The target is a 4,5-dioxygenase from Vibrionaceae.

Target sequence: MQLNENRQYPQNLHHHYHAHVYFDSSSAAFAQQLRESIHHQLGVEIGRFHRKKVGPHTMWSYQILFQKNNFDTVVNWLELQRKHLSILIHGVTGDDYLDHTDNAYWLGESVELDLSAFTASPKMT

Starting minibinder: SEEEMVEDMLDMLDFMEMMMPPPAESEEEEKERNLKGPFAQMSPEERNELRAMIKERQRQLLELLEQLRQQ

Co-folded model of the target and the binder:
Amino acid sequence: MQLNENRQYPQNLHHHYHAHVYFDSSSAAFAQQLRESIHHQLGVEIGRFHRKKVGPHTMWSYQILFQKNNFDTVVNWLELQRKHLSILIHGVTGDDYLDHTDNAYWLGESVELDLSAFTASPKMT
Amino acid sequence: SEEEMVEDMLDMLDFMEMMMPPPAESEEEEKERNLKGPFAQMSPEERNELRAMIKERQRQLLELLEQLRQQ
């Protein structure tokens, strides 16, 4: 049976992307070193270093924001430098549930996401 | 503690920012995308204003956090 091509190979189908680098207490030191390398070598926007679960992310993490025009550069660099860390790469299309399911790719082992974070409406008013 | 409270507020703002759709690169992208969730009914201008408010509050809280850590 032929596997879904999108599941095996990340494709550059979107305008905007996030990546999420996952870690825990045992890998936090390397995750910090990797974050510094991302900043200095890729120059992309990087979110805060979270030592707690945030939103759908069930491990500690930080995010990286990048675009269609640097997708190949960023994804290839992350694969080469991540060592044992899992990285989620997903499109940012405005549909969070779809972005974390059909529009998602994994470098390394996948991490179970809490998708209920997207069906519960945050209070805006 | 005050430091923990500020960090919790920053984490909440980070999550809100993560959920916001980024500014479209063009009018064509804005027309073609099918936004879902809490920001879908906002105009692009309203989303830009909210994004700017979130970023300014994050800046203020980071300054406060730095001051608290200097004590």
């Amino acid at each position: 049976m032929q596997l879904n091509e999108n599941r095996q190979y990340p494709q550059n189908l979107h305008h905007h992307y996030h990546a999420h680098v996952y870690f825990d207490s045992s890998s936090a030191a390397f995750a910090q070193q990797l974050r510094e390398s991302i900043h200095h070598q890729l120059g992309v926007e990087i979110g805060r270093f979270h030592r707690k679960k945030v939103g759908p992310h069930t491990m500690w993490s930080y995010q990286i924001l990048f675009q269609k025009n640097n997708f190949d550069t960023v994804v290839n660099w992350l694969e080469l430098q991540r060592k044992h860390l899992s990285i989620l790469i997903h499109g940012v299309t405005g549909d969070d549930y779809l972005d974390h399911t059909d529009n998602a790719y994994w470098l390394g082992e996948s991490v179970e996401l809490d998708l209920s974070a997207f069906t519960a409406s945050p209070k805006m008013t | 503690s005050e430091e923990e409270m500020v960090e919790d507020m920053l984490d909440m703002l980070d999550f809100m920012e993560m959920m916001m759709p980024p500014p479209a690169e063009s009018e064509e992208e804005e027309k073609e995308r099918n936004l879902k969730g809490p920001f879908a009914q906002m105009s692009p201008e309203e989303r830009n204003e909210l994004r700017a408010m979130i970023k300014e509050r994050q800046r203020q809280l980071l300054e406060l956090l730095e001051q608290l850590r200097q004590q």

All structures and binding effects described here are computed, not measured.

## Design 1: L35K

The mutation is L to K at position 35, in a binder loop where the leucine rests against target G94. Predicted affinity is lower than for the starting design, which is kept. The lysine finds no lasting partner, and neighboring binder K36 loses its backbone hydrogen bond to G94. That loss may outweigh the packing gained elsewhere.

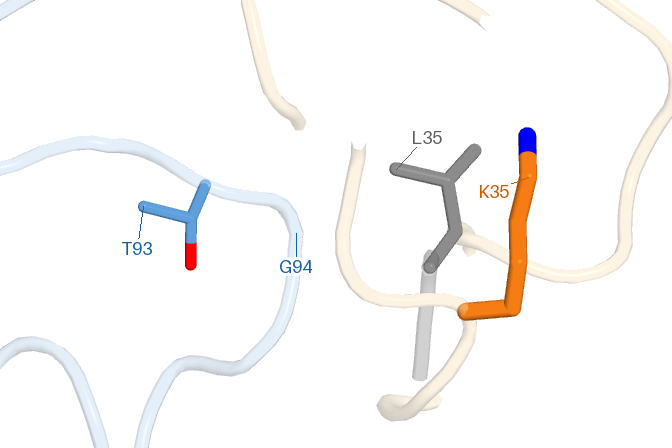
L35K beside target T93 and G94, with the old side chain in gray, the new one in orange and target residues in blue. Each close-up shows one of several predicted models, with close polar atoms joined by dashes; the text counts only contacts that most of the models share.

## Design 2: A24I

The starting design is changed from A to I at position 24, a loop residue that only grazes target H16. This design ranks worse and is dropped. The larger side chain makes no stable contact, although binder N34 gains a backbone hydrogen bond to target T93. The contacts do not explain the decline.

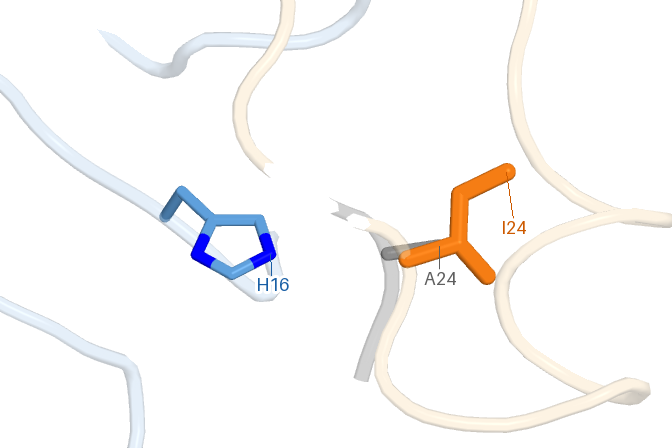
A24I near target H16.

## Design 3: M12E and L35I

This design combines M to E at position 12, a helix 1 site with no regular target contact, and L to I at position 35, where leucine lies against target G94. The predicted effect is positive, and both mutations are carried forward.

E12 also stays free of the target, I35 lightly brushes target T93 and G94, and binder M19 now meets target D96. Isoleucine may subtly reshape the loop, or glutamate may suit a site away from the interface, but neither is tested alone.

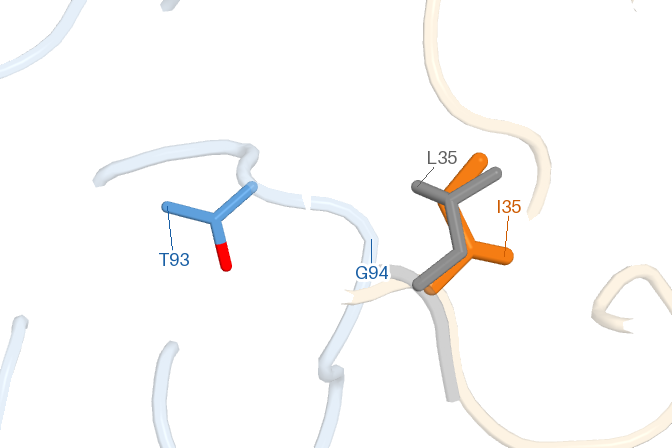
L35I with target T93 and G94.

## Design 4: P21V

The mutation is P to V at position 21, a loop proline that contacts target G94 in the best design so far. The result scores above that design and replaces it. Valine sits against target V92 and T93, while binder P22 gives up its contact with V92. Removing the proline ring probably lets the loop settle differently, with a small nonpolar side chain against the target's valine.

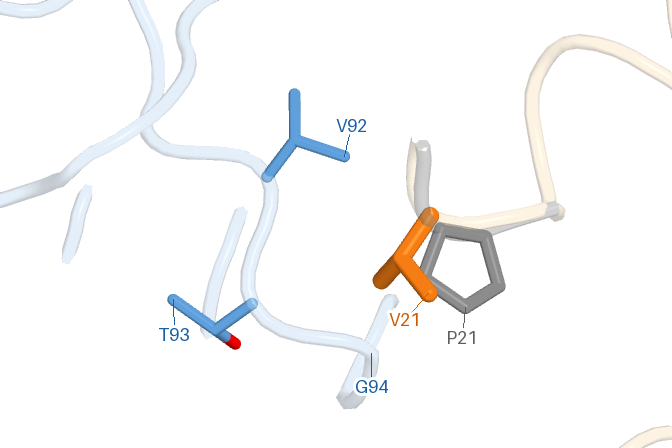
P21V with target V92, T93 and G94.

## Design 5: M18I

In helix 1, the mutation M to I at position 18 replaces a methionine that leans on target Q63. Predicted binding is greatly reduced, so methionine stays. Isoleucine still touches Q63, and the contacts alone do not account for so large a drop. Its branching next to the backbone may fit poorly where a longer, flexible chain is accommodated.

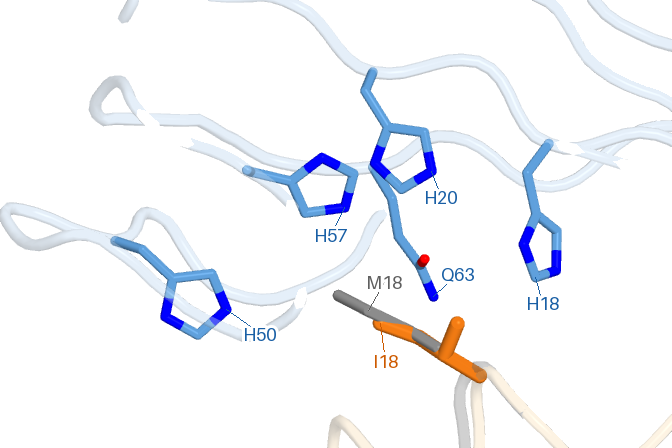
M18I among target H18, H20, H50, H57 and Q63.

## Design 6: M18I and E29Q

Here M to I at position 18 is paired with E to Q at position 29. The methionine contacts target Q63, while the glutamate, in helix 2, lies against target H15 and H16 and hydrogen-bonds to H16. The pair ranks far worse than the best design so far and is discarded.

The binder cannot be placed reliably on the target, so no new contacts can be read. Design 5 makes isoleucine the likely main cause, though glutamine may contribute.

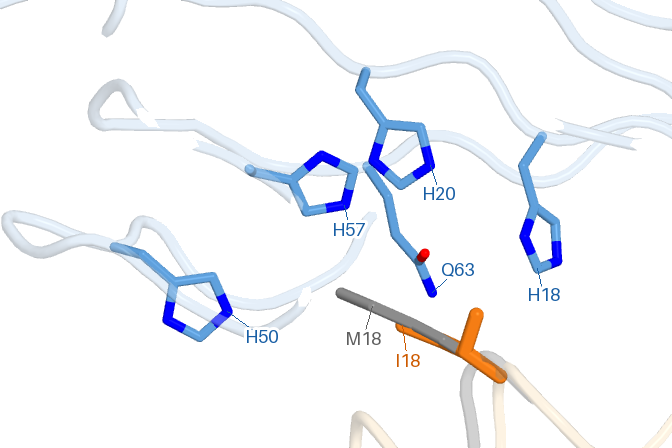
M18I shown with target H18, H20, H50, H57 and Q63.

## Design 7: M19R and R33Y

The mutations are M to R at position 19 and R to Y at position 33. The helix 1 methionine touches target D96 and P122, and the loop arginine only skims target H16 and T93. Predicted affinity is higher, and this becomes the best design so far.

R19 forms a salt bridge with target D96, rests on target F118 and hydrogen-bonds to its backbone. Y33 fits against H16 and T93 and hydrogen-bonds to H16. Binder N34 gains backbone hydrogen bonds to target T93 and D95, while binder V21 loses contact with T93. A positive charge beside an aspartate and a polar aromatic ring beside a histidine could each help, but their contributions cannot be separated.

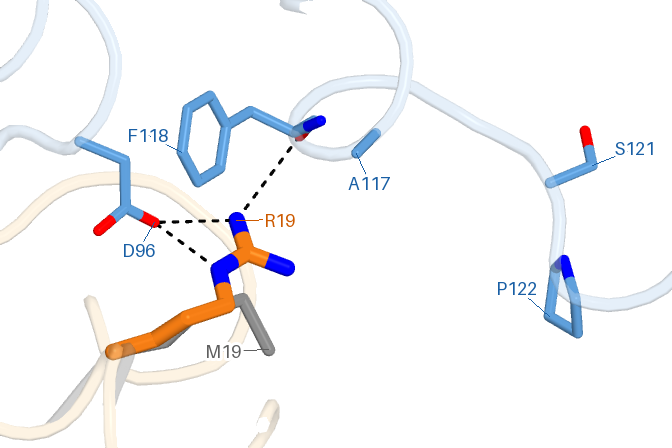
M19R with target D96, F118 and P122.

## Design 8: M18E and E29M

This design has M to E at position 18, which contacts target Q63, and E to M at position 29, which engages target H15 and H16. Predicted binding is essentially unchanged, and neither mutation is kept.

E18 touches target H20 and hydrogen-bonds to target H57, while M29 retains only H15. A gain at one site could be masking a loss at the other. Set beside isoleucine, glutamate suggests that shape matters more than hydrophobicity at position 18.

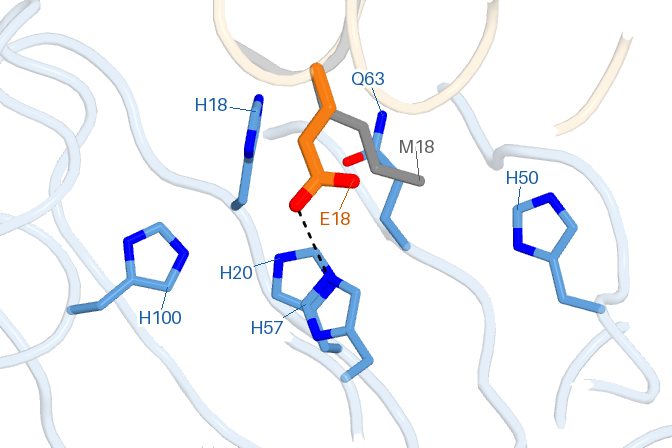
M18E among target H20, H57, Q63 and nearby histidines.

## Design 9: E29D

The mutation E to D at position 29 shortens the side chain that reaches target H15 and H16. It ranks about level with the best design so far, which is retained. Aspartate holds neither histidine, implying that these helix 2 contacts contribute little in this background.

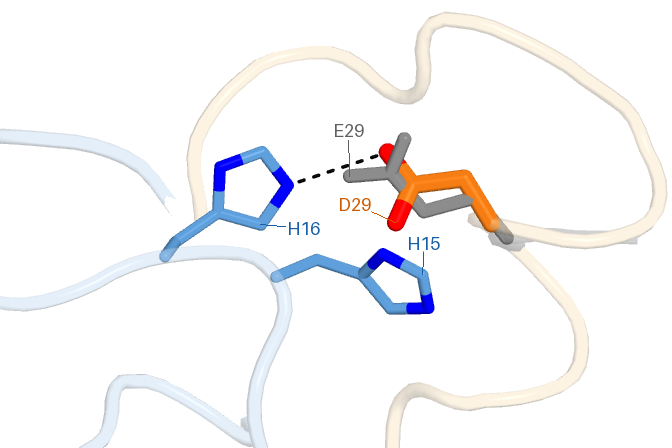
E29D with target H15 and H16.

## Design 10: F15H and E29D

F to H at position 15 accompanies E to D at position 29. The phenylalanine, in helix 1, nestles against target G55, P56, A117 and F118, and the glutamate meets target H15 and H16. The predicted effect is negative, and the pair is dropped.

The binder's new histidine keeps only G55, and D29 again lacks a stable partner. Because E29D alone is about neutral, the loss probably comes from position 15, where a smaller, more polar ring covers less of a nonpolar patch.

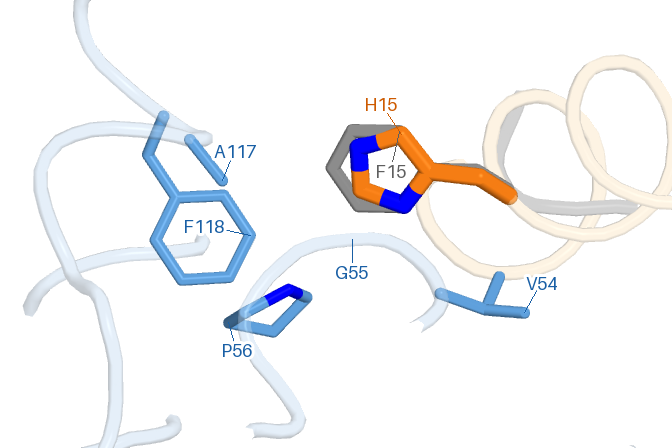
F15H with target G55, P56, A117 and F118.

## Design 11: F15T and I35K

The mutations are F to T at position 15, which spans target G55, P56, A117 and F118, and I to K at position 35, which brushes target T93 and G94. The design scores far below the best so far and is set aside.

Threonine scarcely reaches target V54 and G55, and lysine has no lasting contact. Binder N34 gains packing against target G94 and D95, but its backbone hydrogen bond to D95 disappears, as does that from binder K36 to G94. Both mutations may hurt: threonine leaves the nonpolar patch uncovered, and the K36 bond also breaks with this lysine in design 1.

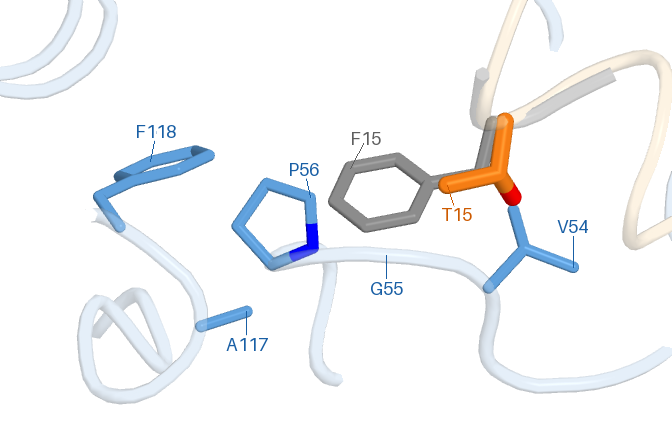
F15T with target V54, G55, P56, A117 and F118.

## Design 12: D11W and N34K

D to W at position 11 comes with N to K at position 34. The helix 1 aspartate touches target V54 and forms a salt bridge with target K52, while the loop asparagine pairs its backbone with target T93 and D95. Predicted affinity is about the same, and the mutations are not adopted.

Tryptophan spreads over target H50, R51, K52 and V54, perhaps making up for the lost salt bridge. K34 preserves the backbone hydrogen bonds, which do not directly involve its side chain.

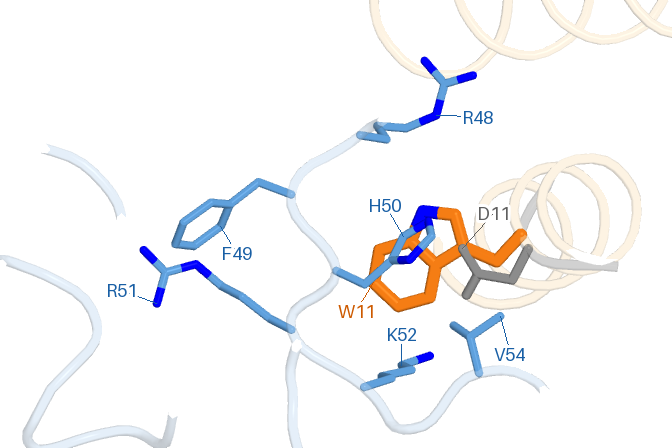
D11W with target H50, R51, K52 and V54.

## Design 13: D14E and F15Y

Helix 1 receives D to E at position 14 and F to Y at position 15. The aspartate has a salt bridge to target R48 and a hydrogen bond to target H50, and the phenylalanine covers target G55, P56, A117 and F118. The predicted effect is roughly neutral, leaving the best design so far in place.

E14 keeps the H50 bond but trades the salt bridge for packing against target G47 and R48 and a hydrogen bond to the R48 backbone. Y15 retains only G55 and P56. New contacts from binder D11 to H50 and from binder M18 to target H18 may offset the losses.

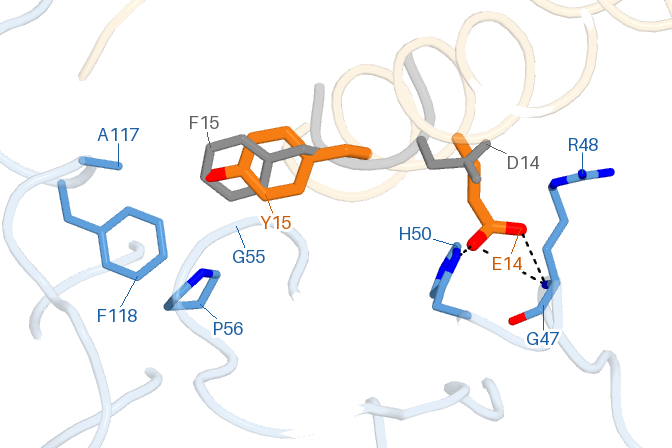
F15Y and D14E with target G47, R48, H50, G55 and P56.

## Design 14: E7P

The mutation is E to P at position 7, where the helix 1 glutamate forms a salt bridge with target K52. Predicted binding is reduced, and glutamate stays. Proline makes only glancing contact with K52. It removes the charge pairing and may also distort the helix, either of which could outweigh the contacts gained elsewhere.

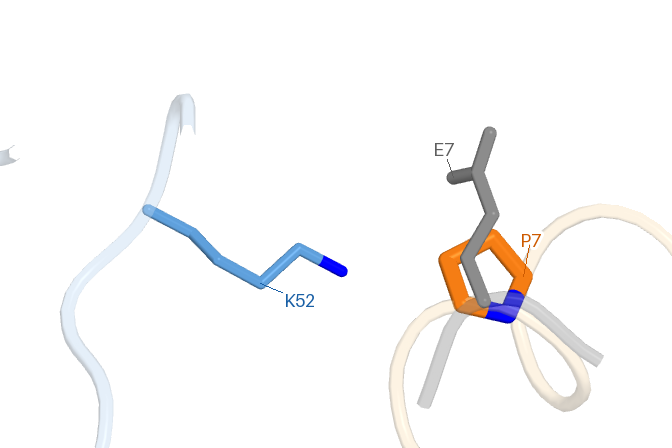
E7P beside target K52.

## Design 15: D8E

D to E at position 8 lengthens another helix 1 acid paired with target K52. This design scores about level with the best so far and is not kept. E8 makes no consistent target contact, so this salt bridge seems dispensable, perhaps because binder E7 and D11 also pair with K52.

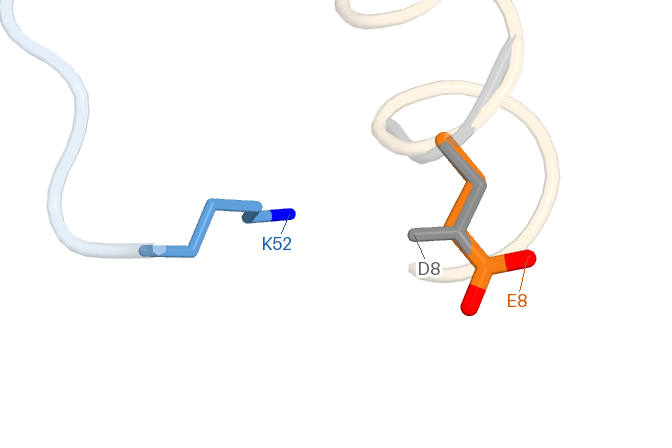
D8E beside target K52.

## Design 16: D14E and F15M

D to E at position 14, the partner of target R48 and H50, is combined with F to M at position 15, which covers target G55, P56, A117 and F118. Predicted affinity is little changed, and neither mutation is carried forward.

Methionine rests on target V54 instead. E14 behaves as in design 13, and binder D11 and M18 gain the same contacts as there. This shared rearrangement may compensate for losing phenylalanine, but D14E is never tested alone.

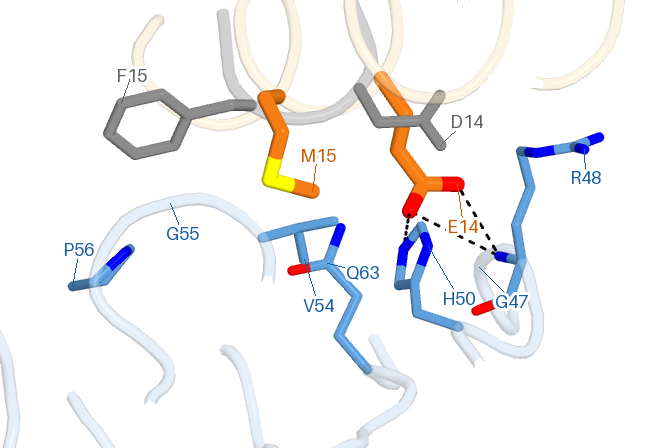
F15M and D14E with target G47, R48, H50 and V54.

## The best design overall

Design 7 is the best overall and ranks far better than the start. It carries M12E, M19R, P21V, R33Y and L35I, and its interface is predicted with confidence.

Final sequence: SEEEMVEDMLDELDFMEMRMVPPAESEEEEKEYNIKGPFAQMSPEERNELRAMIKERQRQLLELLEQLRQQ

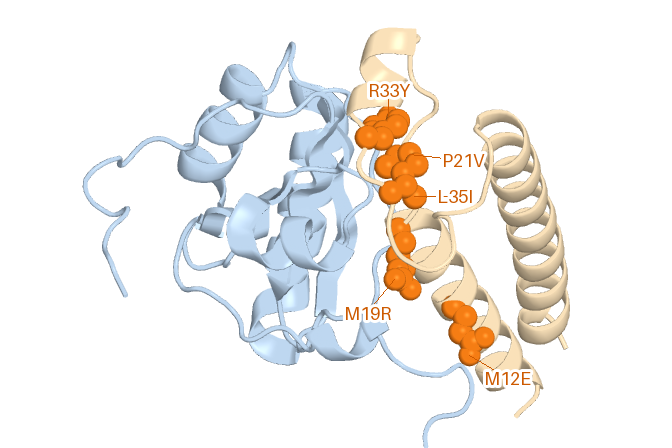
The final complex, with the target in pale blue, the binder in pale orange and side chains that differ from the start as orange spheres.

## What this target wants from a binder

The predictions favor an acidic face on binder helix 1, with E7 and D11 toward target K52 and D14 toward target R48 and H50. Further along, they favor a large, mostly nonpolar side chain at binder position 15: phenylalanine, or tyrosine or methionine alongside E14. Position 18 appears to need a flexible chain without branching next to the backbone. Arginine at 19, facing target D96, and tyrosine at 33, facing target H16, are favored as a pair.

In the binder's loops, the predictions favor valine over proline at 21 and backbone hydrogen bonds from positions 34 and 36 to target T93, G94 and D95. Binder positions 8 and 29 tolerate swapping one acid for the other. The substitutions to avoid for predicted affinity are proline at 7, isoleucine at 18 or 24, lysine at 35 and, probably, smaller polar residues at 15.